# Editing a nanobody against a Flavobacterium lipocalin-like protein

The starting design is a nanobody that rests all three of its binding loops (CDRs) on its target, a lipocalin-like domain-containing protein from Flavobacterium, mostly along the target's strands.

Target sequence: MKKIFGLLLTLACLAGCSSDDNAKKDAVSLDQLAKRWYYKATKIGNSSSDYVHQPCGKDYLEFVAPNTVKELHWTDCQQDPETETGTYTVNAEINQLTTTLGTETVTYIIKKLNSKELEAETSIANAKVTFVFTSVP

Starting nanobody: QVQLVESGGGLVQAGGSLRLSCAASGITYTIYALGWYRQAPGKERELVAGIILGSGATYYADSVKGRFTISRDNAKNTVYLQMNSLKPEDTAVYYCAALRSKSDDASYWGQGTQVTVSS

Structure prediction before any mutation:
């Protein structure tokens, strides 16, 4: 079963120590998730590799509240882009995002989310991989 | 259908080099990565190297880091594994693989190509 991480908690009794909690809240603002996210880069370890889009259009994931996710990929500019629509859920306690697109279910830990950036970490073939997205076209 | 065909295996002396090739066809958006795995007799299949489609990001097993390089010909859906400074423990059947899920093990496999490293 997928790991469950605790929610970043901010309690009134933590006011004196709130700077670390505020930094974590600022890093992941779940209210920003429901928008279109263009692939931007992939991070593995200390390396970051820029995503290469086709000249005809950009690849993206798009989240539509309350539970719809869409994915669009350009494989070849002479053909229509490939699209898939599915569902997502969020466990806000641990910043966990689960998407189901077609037969594929993927669980991410959201590492960063603000109005312009989404960073979502998962494992591929036992490697930790962070997908970096931008909401800026 | 995803199809993967390996080539380039053979016999090589320790310290030598080989380059494996994997011709991939039928790749769709559902394939997030291409990679190489290997299996020595009596052992389980293990990751060697992978390359994330779209970004070209690469990852390697610790045992091959610095010696092996995975690469992809962007135009041909061909993946290469350059193997340098080969050791007898690199002896295995090497499999090309396509990974369908960002969180799952490989979903499609080639037939395998034998690499034998002699002392």
């Amino acid at each position: 079963m997928k790991k469950i991480f605790g929610l970043l908690l901010t309690l009134a009794c933590l006011a004196g120590c709130s700077s670390d909690d505020n930094a974590k809240k600022d890093a992941v603002s779940l209210d920003q998730l429901a928008k279109r996210w263009y692939y931007k880069a992939t991070k593995i370890g200390n390396s970051s590799s820029d995503y290469v889009h086709q000249p005809c259009g950009k690849d993206y994931l798009e989240f539509v509240a309350p539970n719809t996710v869409k994915e669009l990929h350009w494989t070849d500019c002479q053909q229509d882009p490939e699209t898939e629509t599915g569902t997502y859920t969020v466990n806000a306690e641990i910043n966990q995002l689960t998407t189901t697109l077609g037969t594929e279910t993927v669980t991410y830990i959201i590492k960063k989310l603000n109005s312009k950036e989404l960073e979502a970490e998962t494992s591929i073939a036992n490697a930790k991989v962070t997908f970096v997205f931008t909401s800026v076209p | 259908q995803v199809q993967l065909v390996e080539s380039g295996g053979g016999l090589v002396q320790a310290g030598g080099s080989l380059r494996l090739s994997c011709a991939a066809s039928g790749i769709t958006y559902t394939i997030y990565a291409l990679g190489w795995y290997r299996q020595a007799p009596g052992k389980e299949r293990e990751l060697v190297a992978g390359i994330i489609l779209g970004s070209g990001a690469t990852y390697y097993a610790d045992s091959v880091k610095g010696r092996f390089t995975i690469s992809r010909d962007n135009a041909k859906n061909t993946v290469y594994l350059q193997m340098n400074s080969l050791k007898p423990e690199d002896t295995a059947v090497y499999y090309c693989a396509a990974l369908r899920s960002k969180s799952d093990d490989a979903s499609y496999w080639g037939q395998g190509t034998q690499v034998t490293v002699s002392s």

Residues are numbered sequentially along each chain, not by an antibody scheme. In the nanobody's CDR1, Tyr29 lies against target His73, Glu82 and Glu84, and Tyr32 hydrogen-bonds to target Glu71. CDR2 covers target Thr42, Ile44 and Ser49, and makes a backbone hydrogen bond with target Val52. In CDR3, Arg100 pairs with target Glu104, while Lys102 rests among target Val106, Tyr108, Ile124 and Phe131.

All structures here are computed, so every effect on binding is a prediction rather than a measurement. Each variant is compared with its parent, the best design up to that point.

## 1. A57L

Problem: What happens when A57L puts a larger hydrophobic side chain into CDR2?

Solution: The variant is predicted to bind far more weakly. The parent's Ala57 rests its methyl group on target Thr42 and Ile44, but with leucine the nanobody has no reliable modelled position. The extra bulk may be hard to accommodate in this parent, though there are no new contacts to confirm that.

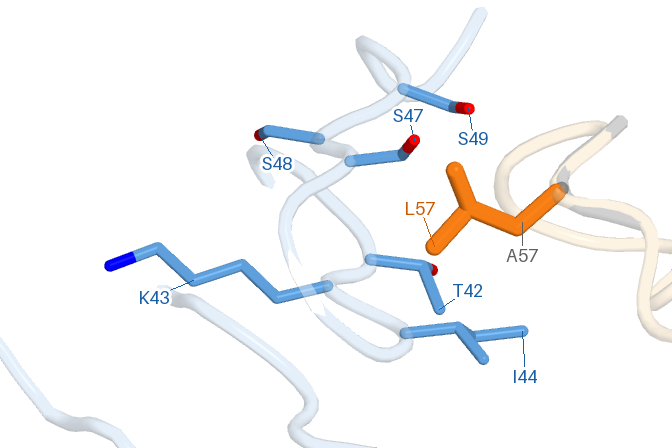
A57L is laid onto the parent's pose, with the old side chain in gray, the new one in orange, and target residues including Thr42, Ile44 and Ser49 in blue. These views use one predicted model apiece and draw its polar contacts as dashes; the discussion ignores those that don't recur across predictions.

## 2. A57R

Problem: How does the same position respond to A57R, which adds length and a positive charge?

Solution: This edit is expected to hurt binding greatly. Alanine's contacts with target Thr42 and Ile44 give way to an uncertain complex. Neither residue offers a negative charge, so arginine plausibly brings bulk and a cost of shedding water with little in return.

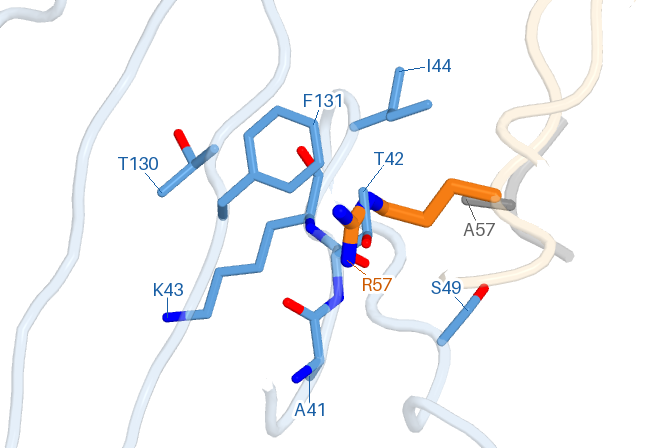
A57R is overlaid on the parent's pose near target Thr42, Lys43, Ile44 and Phe131.

## 3. T58V

Problem: T58V swaps a hydroxyl for a methyl group in CDR2. What follows?

Solution: Predicted binding is much worse. The nanobody's Thr58 only grazes target Ile44, yet the valine variant cannot be placed with confidence. So slight a contact does not explain the result; the hydroxyl may instead support the nanobody's own structure.

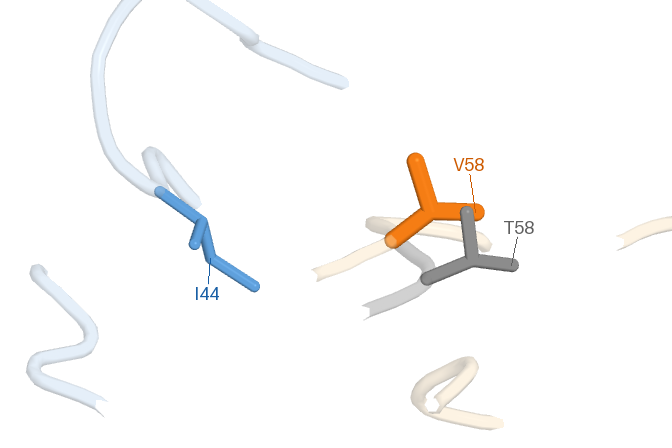
T58V is shown beside target Ile44.

## 4. Y32R

Problem: What does Y32R do by trading an aromatic ring in CDR1 for a flexible, positive side chain?

Solution: It is expected to enhance affinity. Where Tyr32 makes a hydrogen bond to target Glu71, Arg32 makes a salt bridge, and it also hydrogen-bonds to target Tyr108 and leans on target Ile124. Arginine seems suited to a site where an acid lies near nonpolar surface, since it has a charged tip on a hydrocarbon stem.

Other contacts shift too. Binder Ile52 reaches target Val129, and binder Ser101 replaces Lys102 against target Val106. Lys102 gains a backbone hydrogen bond with target Ser123, while binder Tyr29 loses one with target Glu82. Y32R is carried forward into the new parent.

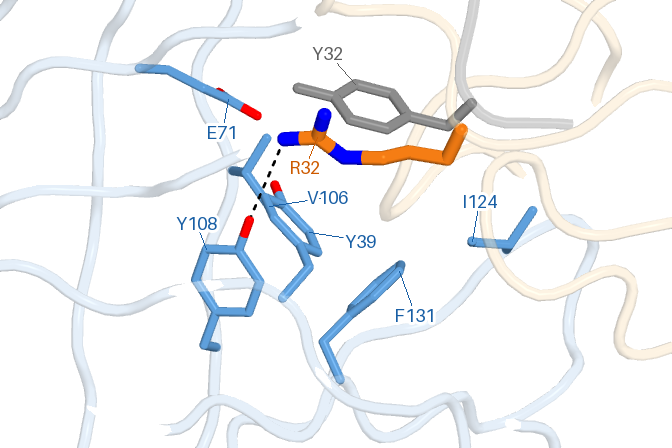
Y32R is shown among target Tyr39, Glu71, Tyr108 and Ile124.

## 5. G54T

Problem: How does CDR2 fare when G54T gives its glycine a branched side chain?

Solution: The variant is predicted to bind much worse. Thr54 keeps glycine's backbone hydrogen bond with target Val52 and adds contact with target Tyr51, while binder Arg32 slips off target Ile124. Glycine allows backbone shapes that other residues resist, so loop strain may outweigh the added contact.

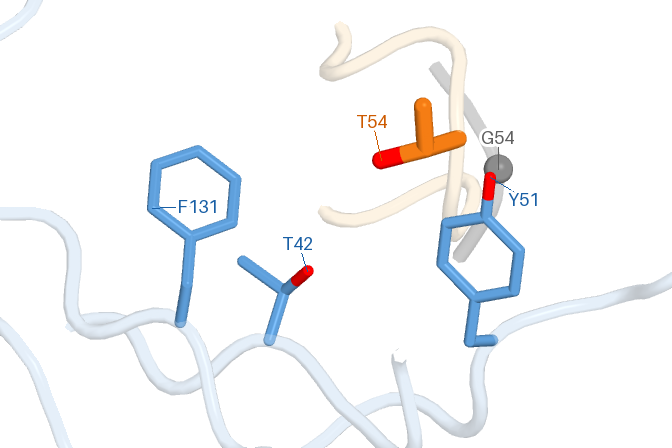
G54T is shown with target Thr42, Tyr51 and Phe131.

## 6. T28M

Problem: What comes of T28M, which places a longer, nonpolar side chain in CDR1?

Solution: Affinity is expected to fall sharply. Neither threonine nor methionine holds a steady contact with the target here. Elsewhere, binder Tyr59 gains contact with target Ala125, but Arg32 leaves target Ile124 and Lys102 loses its backbone bond with target Ser123. The effect appears indirect, perhaps through the shape of CDR1.

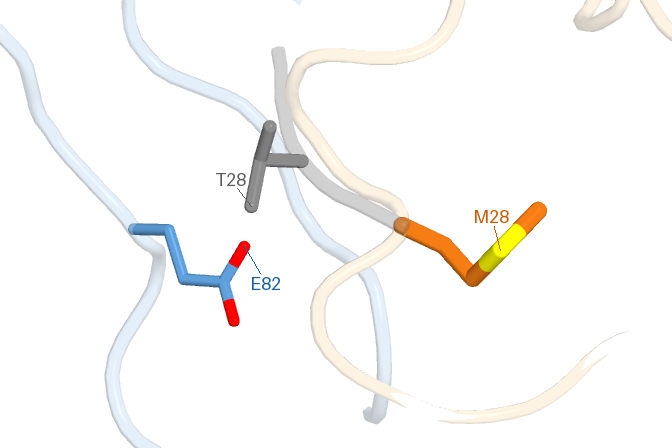
T28M is shown with target Glu82.

## 7. S55D

Problem: S55D introduces a negative charge into CDR2. How does binding respond?

Solution: It is predicted to become far weaker. The parent's Ser55 hydrogen-bonds to target Thr42 and touches target Ser49, whereas the aspartate variant finds no dependable pose. Serine's small hydroxyl can both donate and accept hydrogen bonds. A carboxylate only accepts them and is costly to bury, which may make it a poor match.

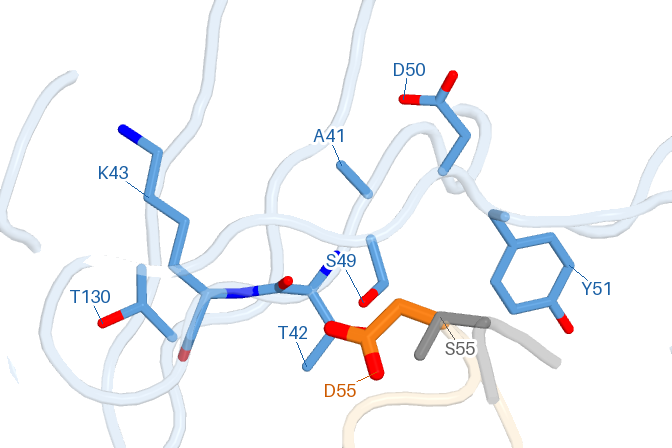
S55D is superimposed on the parent's pose near target Thr42, Ser49, Asp50 and Tyr51.

## 8. R100M

Problem: What is the effect of R100M, which removes a CDR3 charge but keeps a long side chain?

Solution: Predicted binding is about the same, and the parent stays. Arg100 both lies against target Glu104 and forms a salt bridge with it, while Met100 keeps only the packing. Binder Tyr29 regains its backbone bond to target Glu82, and binder Leu99 loses touch with target Ile124. The salt bridge seems to add little overall, as is common where water competes for the charges.

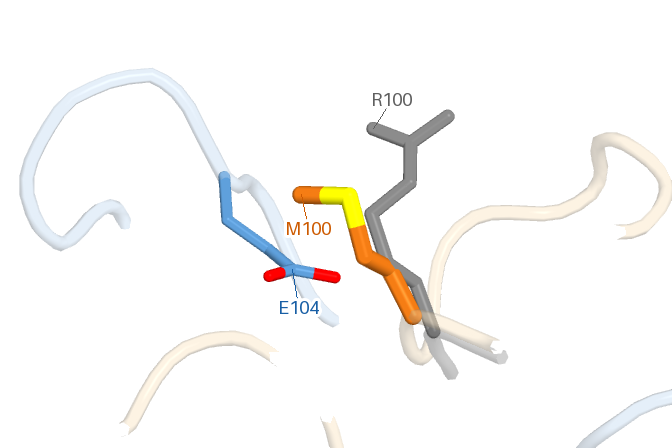
R100M is shown next to target Glu104.

## 9. I52L

Problem: I52L moves a side-chain branch in CDR2 without changing the residue's size. What results?

Solution: The edit is expected to reduce affinity severely. Binder Ile52 nestles among target Thr42, Ile44, Val129 and Phe131, and with leucine no convincing complex emerges. Both residues are hydrophobic, which suggests that this largely nonpolar patch, or the loop facing it, depends on isoleucine's shape.

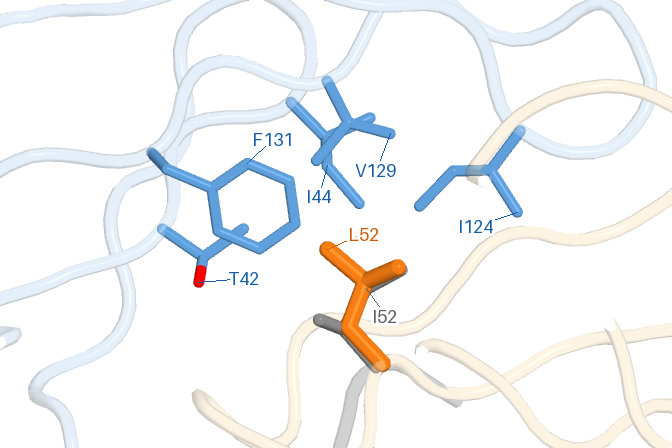
I52L is laid onto the parent's pose among target Thr42, Ile44, Val129 and Phe131.

## 10. G54P

Problem: What happens when G54P replaces a flexible CDR2 residue with a rigid one?

Solution: Much weaker binding is predicted. Gly54 bonds backbone to backbone with target Val52, but the proline variant's placement is too uncertain to assign contacts. Proline restricts the backbone and lacks an amide hydrogen, so it probably cannot reproduce glycine's geometry.

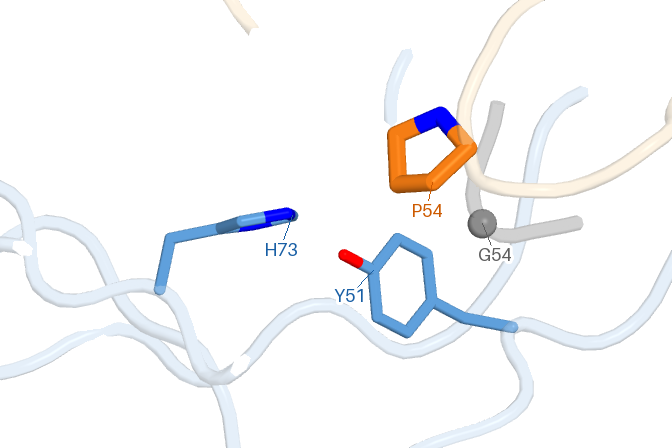
G54P is shown with target Tyr51 and His73.

## 11. G54A

Problem: How does G54A, which adds a single methyl group, compare with the parent?

Solution: It is expected to hurt binding badly. Ala54 touches target Tyr51 but loses the backbone bond with target Val52. Binder Leu47 gains contact with target Ala125, while the links from Arg32 to target Ile124 and from Lys102 to target Ser123 disappear. Since threonine keeps the Val52 bond and also fares poorly, the likelier shared problem is having a side chain here at all.

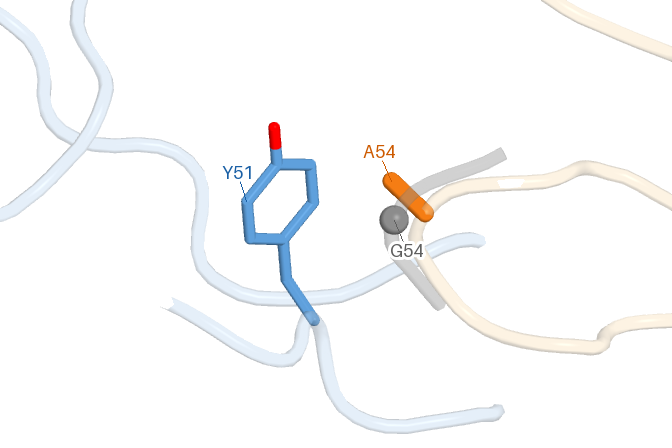
G54A is shown beside target Tyr51.

## 12. D104S

Problem: D104S exchanges an acid in CDR3 for a small neutral residue. What changes?

Solution: Expected affinity is essentially unchanged, so the edit is not kept. Aspartate and serine alike only brush target Ala125 and Asn126. Binder Leu47 picks up target Ala125 as binder Leu99 lets go of target Ile124. At this fringe of the interface, the charge appears to matter little.

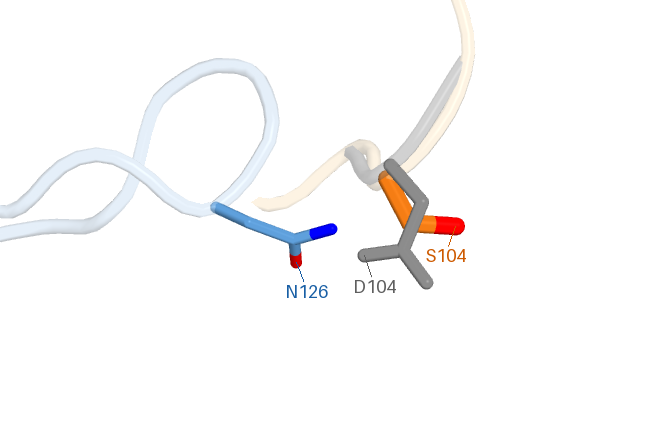
D104S is shown near target Asn126.

## 13. S55G

Problem: What follows when S55G removes a CDR2 side chain altogether?

Solution: The variant is predicted to bind far worse. Serine's hydrogen bond to target Thr42 and its packing against target Ser49 are gone, although binder Gly55 and Ala57 now make backbone hydrogen bonds to Ser49. Together with S55D, this suggests that the site favors a small, neutral hydroxyl. A run of glycines may also leave the loop too loose.

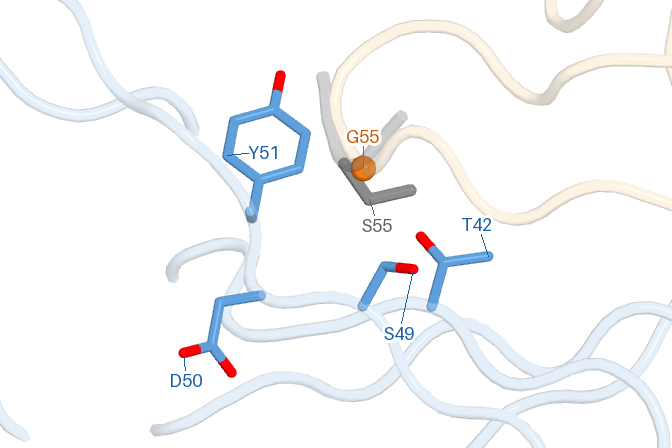
S55G is shown with target Thr42, Ser49, Asp50 and Tyr51.

## 14. A57L

Problem: What does A57L do in CDR2 of the current parent, which carries Y32R?

Solution: This variant is predicted to bind more tightly and becomes the parent. Leu57 keeps alanine's contacts with target Thr42 and Ile44 and extends across target Lys43, Ser47, Ser48 and Ser49. Binder Ser55 also settles against target Thr42. Broader coverage of these strands is the likely benefit.

The same edit is predicted to be very harmful in variant 1, and the two sequences differ only at position 32. The contacts do not explain this reversal. Arg32 may steady the pose enough for leucine to fit, or the earlier result may partly reflect uncertainty in the modelling.

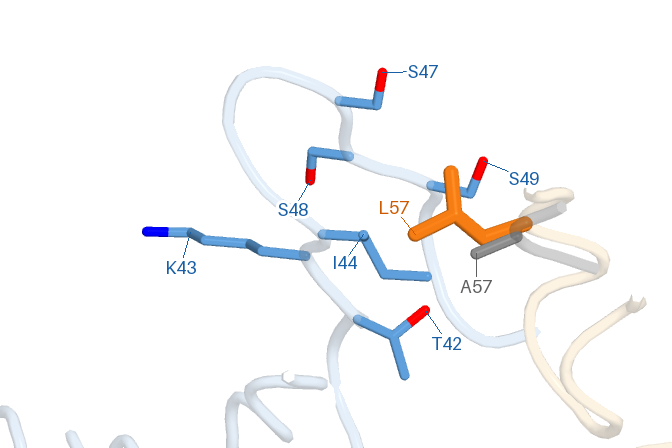
A57L is shown against target Thr42, Lys43, Ile44, Ser47, Ser48 and Ser49.

## 15. G54R

Problem: How does the design fare when G54R adds a long, charged side chain to CDR2?

Solution: The edit is expected to reduce affinity greatly. Arg54 retains the backbone bond with target Val52 and lies against target Tyr51. It also forms a salt bridge with target Asp59 and hydrogen bonds to target His73 and the backbone of target Trp74. These attractive-looking contacts do not account for the outcome, which again points to a loop that needs glycine's freedom or small size.

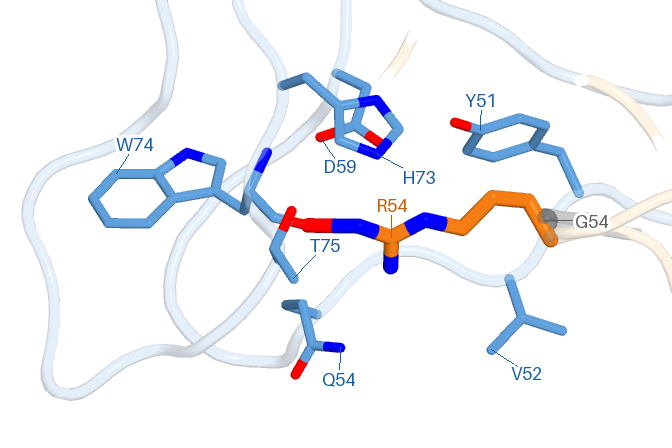
G54R is shown among target Tyr51, Val52, Asp59, His73 and Trp74.

## The resulting design

The best design is variant 14, carrying Y32R and A57L. It is predicted to bind far better than the starting nanobody, and its interface is modelled with confidence.

Final nanobody: QVQLVESGGGLVQAGGSLRLSCAASGITYTIRALGWYRQAPGKERELVAGIILGSGLTYYADSVKGRFTISRDNAKNTVYLQMNSLKPEDTAVYYCAALRSKSDDASYWGQGTQVTVSS

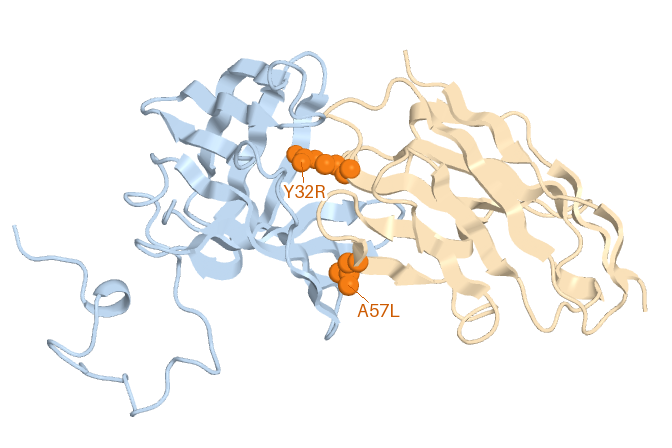
The whole final complex is shown with the target in pale blue, the nanobody in pale orange, and the Y32R and A57L side chains as orange spheres.

## What this target wants

The predictions favor a closely fitted CDR2 over the target strands bearing Thr42, Ile44 and Ser49. On the binder, that means isoleucine at 52 for the nonpolar patch, glycine at 54 beside the target backbone, and serine at 55 to bond with target Thr42. Leucine at 57 widens the contact, but is favored only alongside Arg32.

In CDR1, the predictions prefer arginine to tyrosine at 32. Its salt bridge to target Glu71 appears in variant 4, but only its packing against target Ile124 shows in the final model, so charge may not be the whole reason. Binder Tyr29, Tyr59 and the CDR3 stretch from Leu99 to Ser103 supply much of the remaining interface. The charges at binder positions 100 and 104 each appear dispensable.

The predictions argue against replacing binder Gly54, even when contacts multiply, and against making Ser55 acidic or removing its side chain. They also disfavor A57R in the starting design, the seemingly mild I52L and T58V, and T28M, which has no steady contact with the target at all.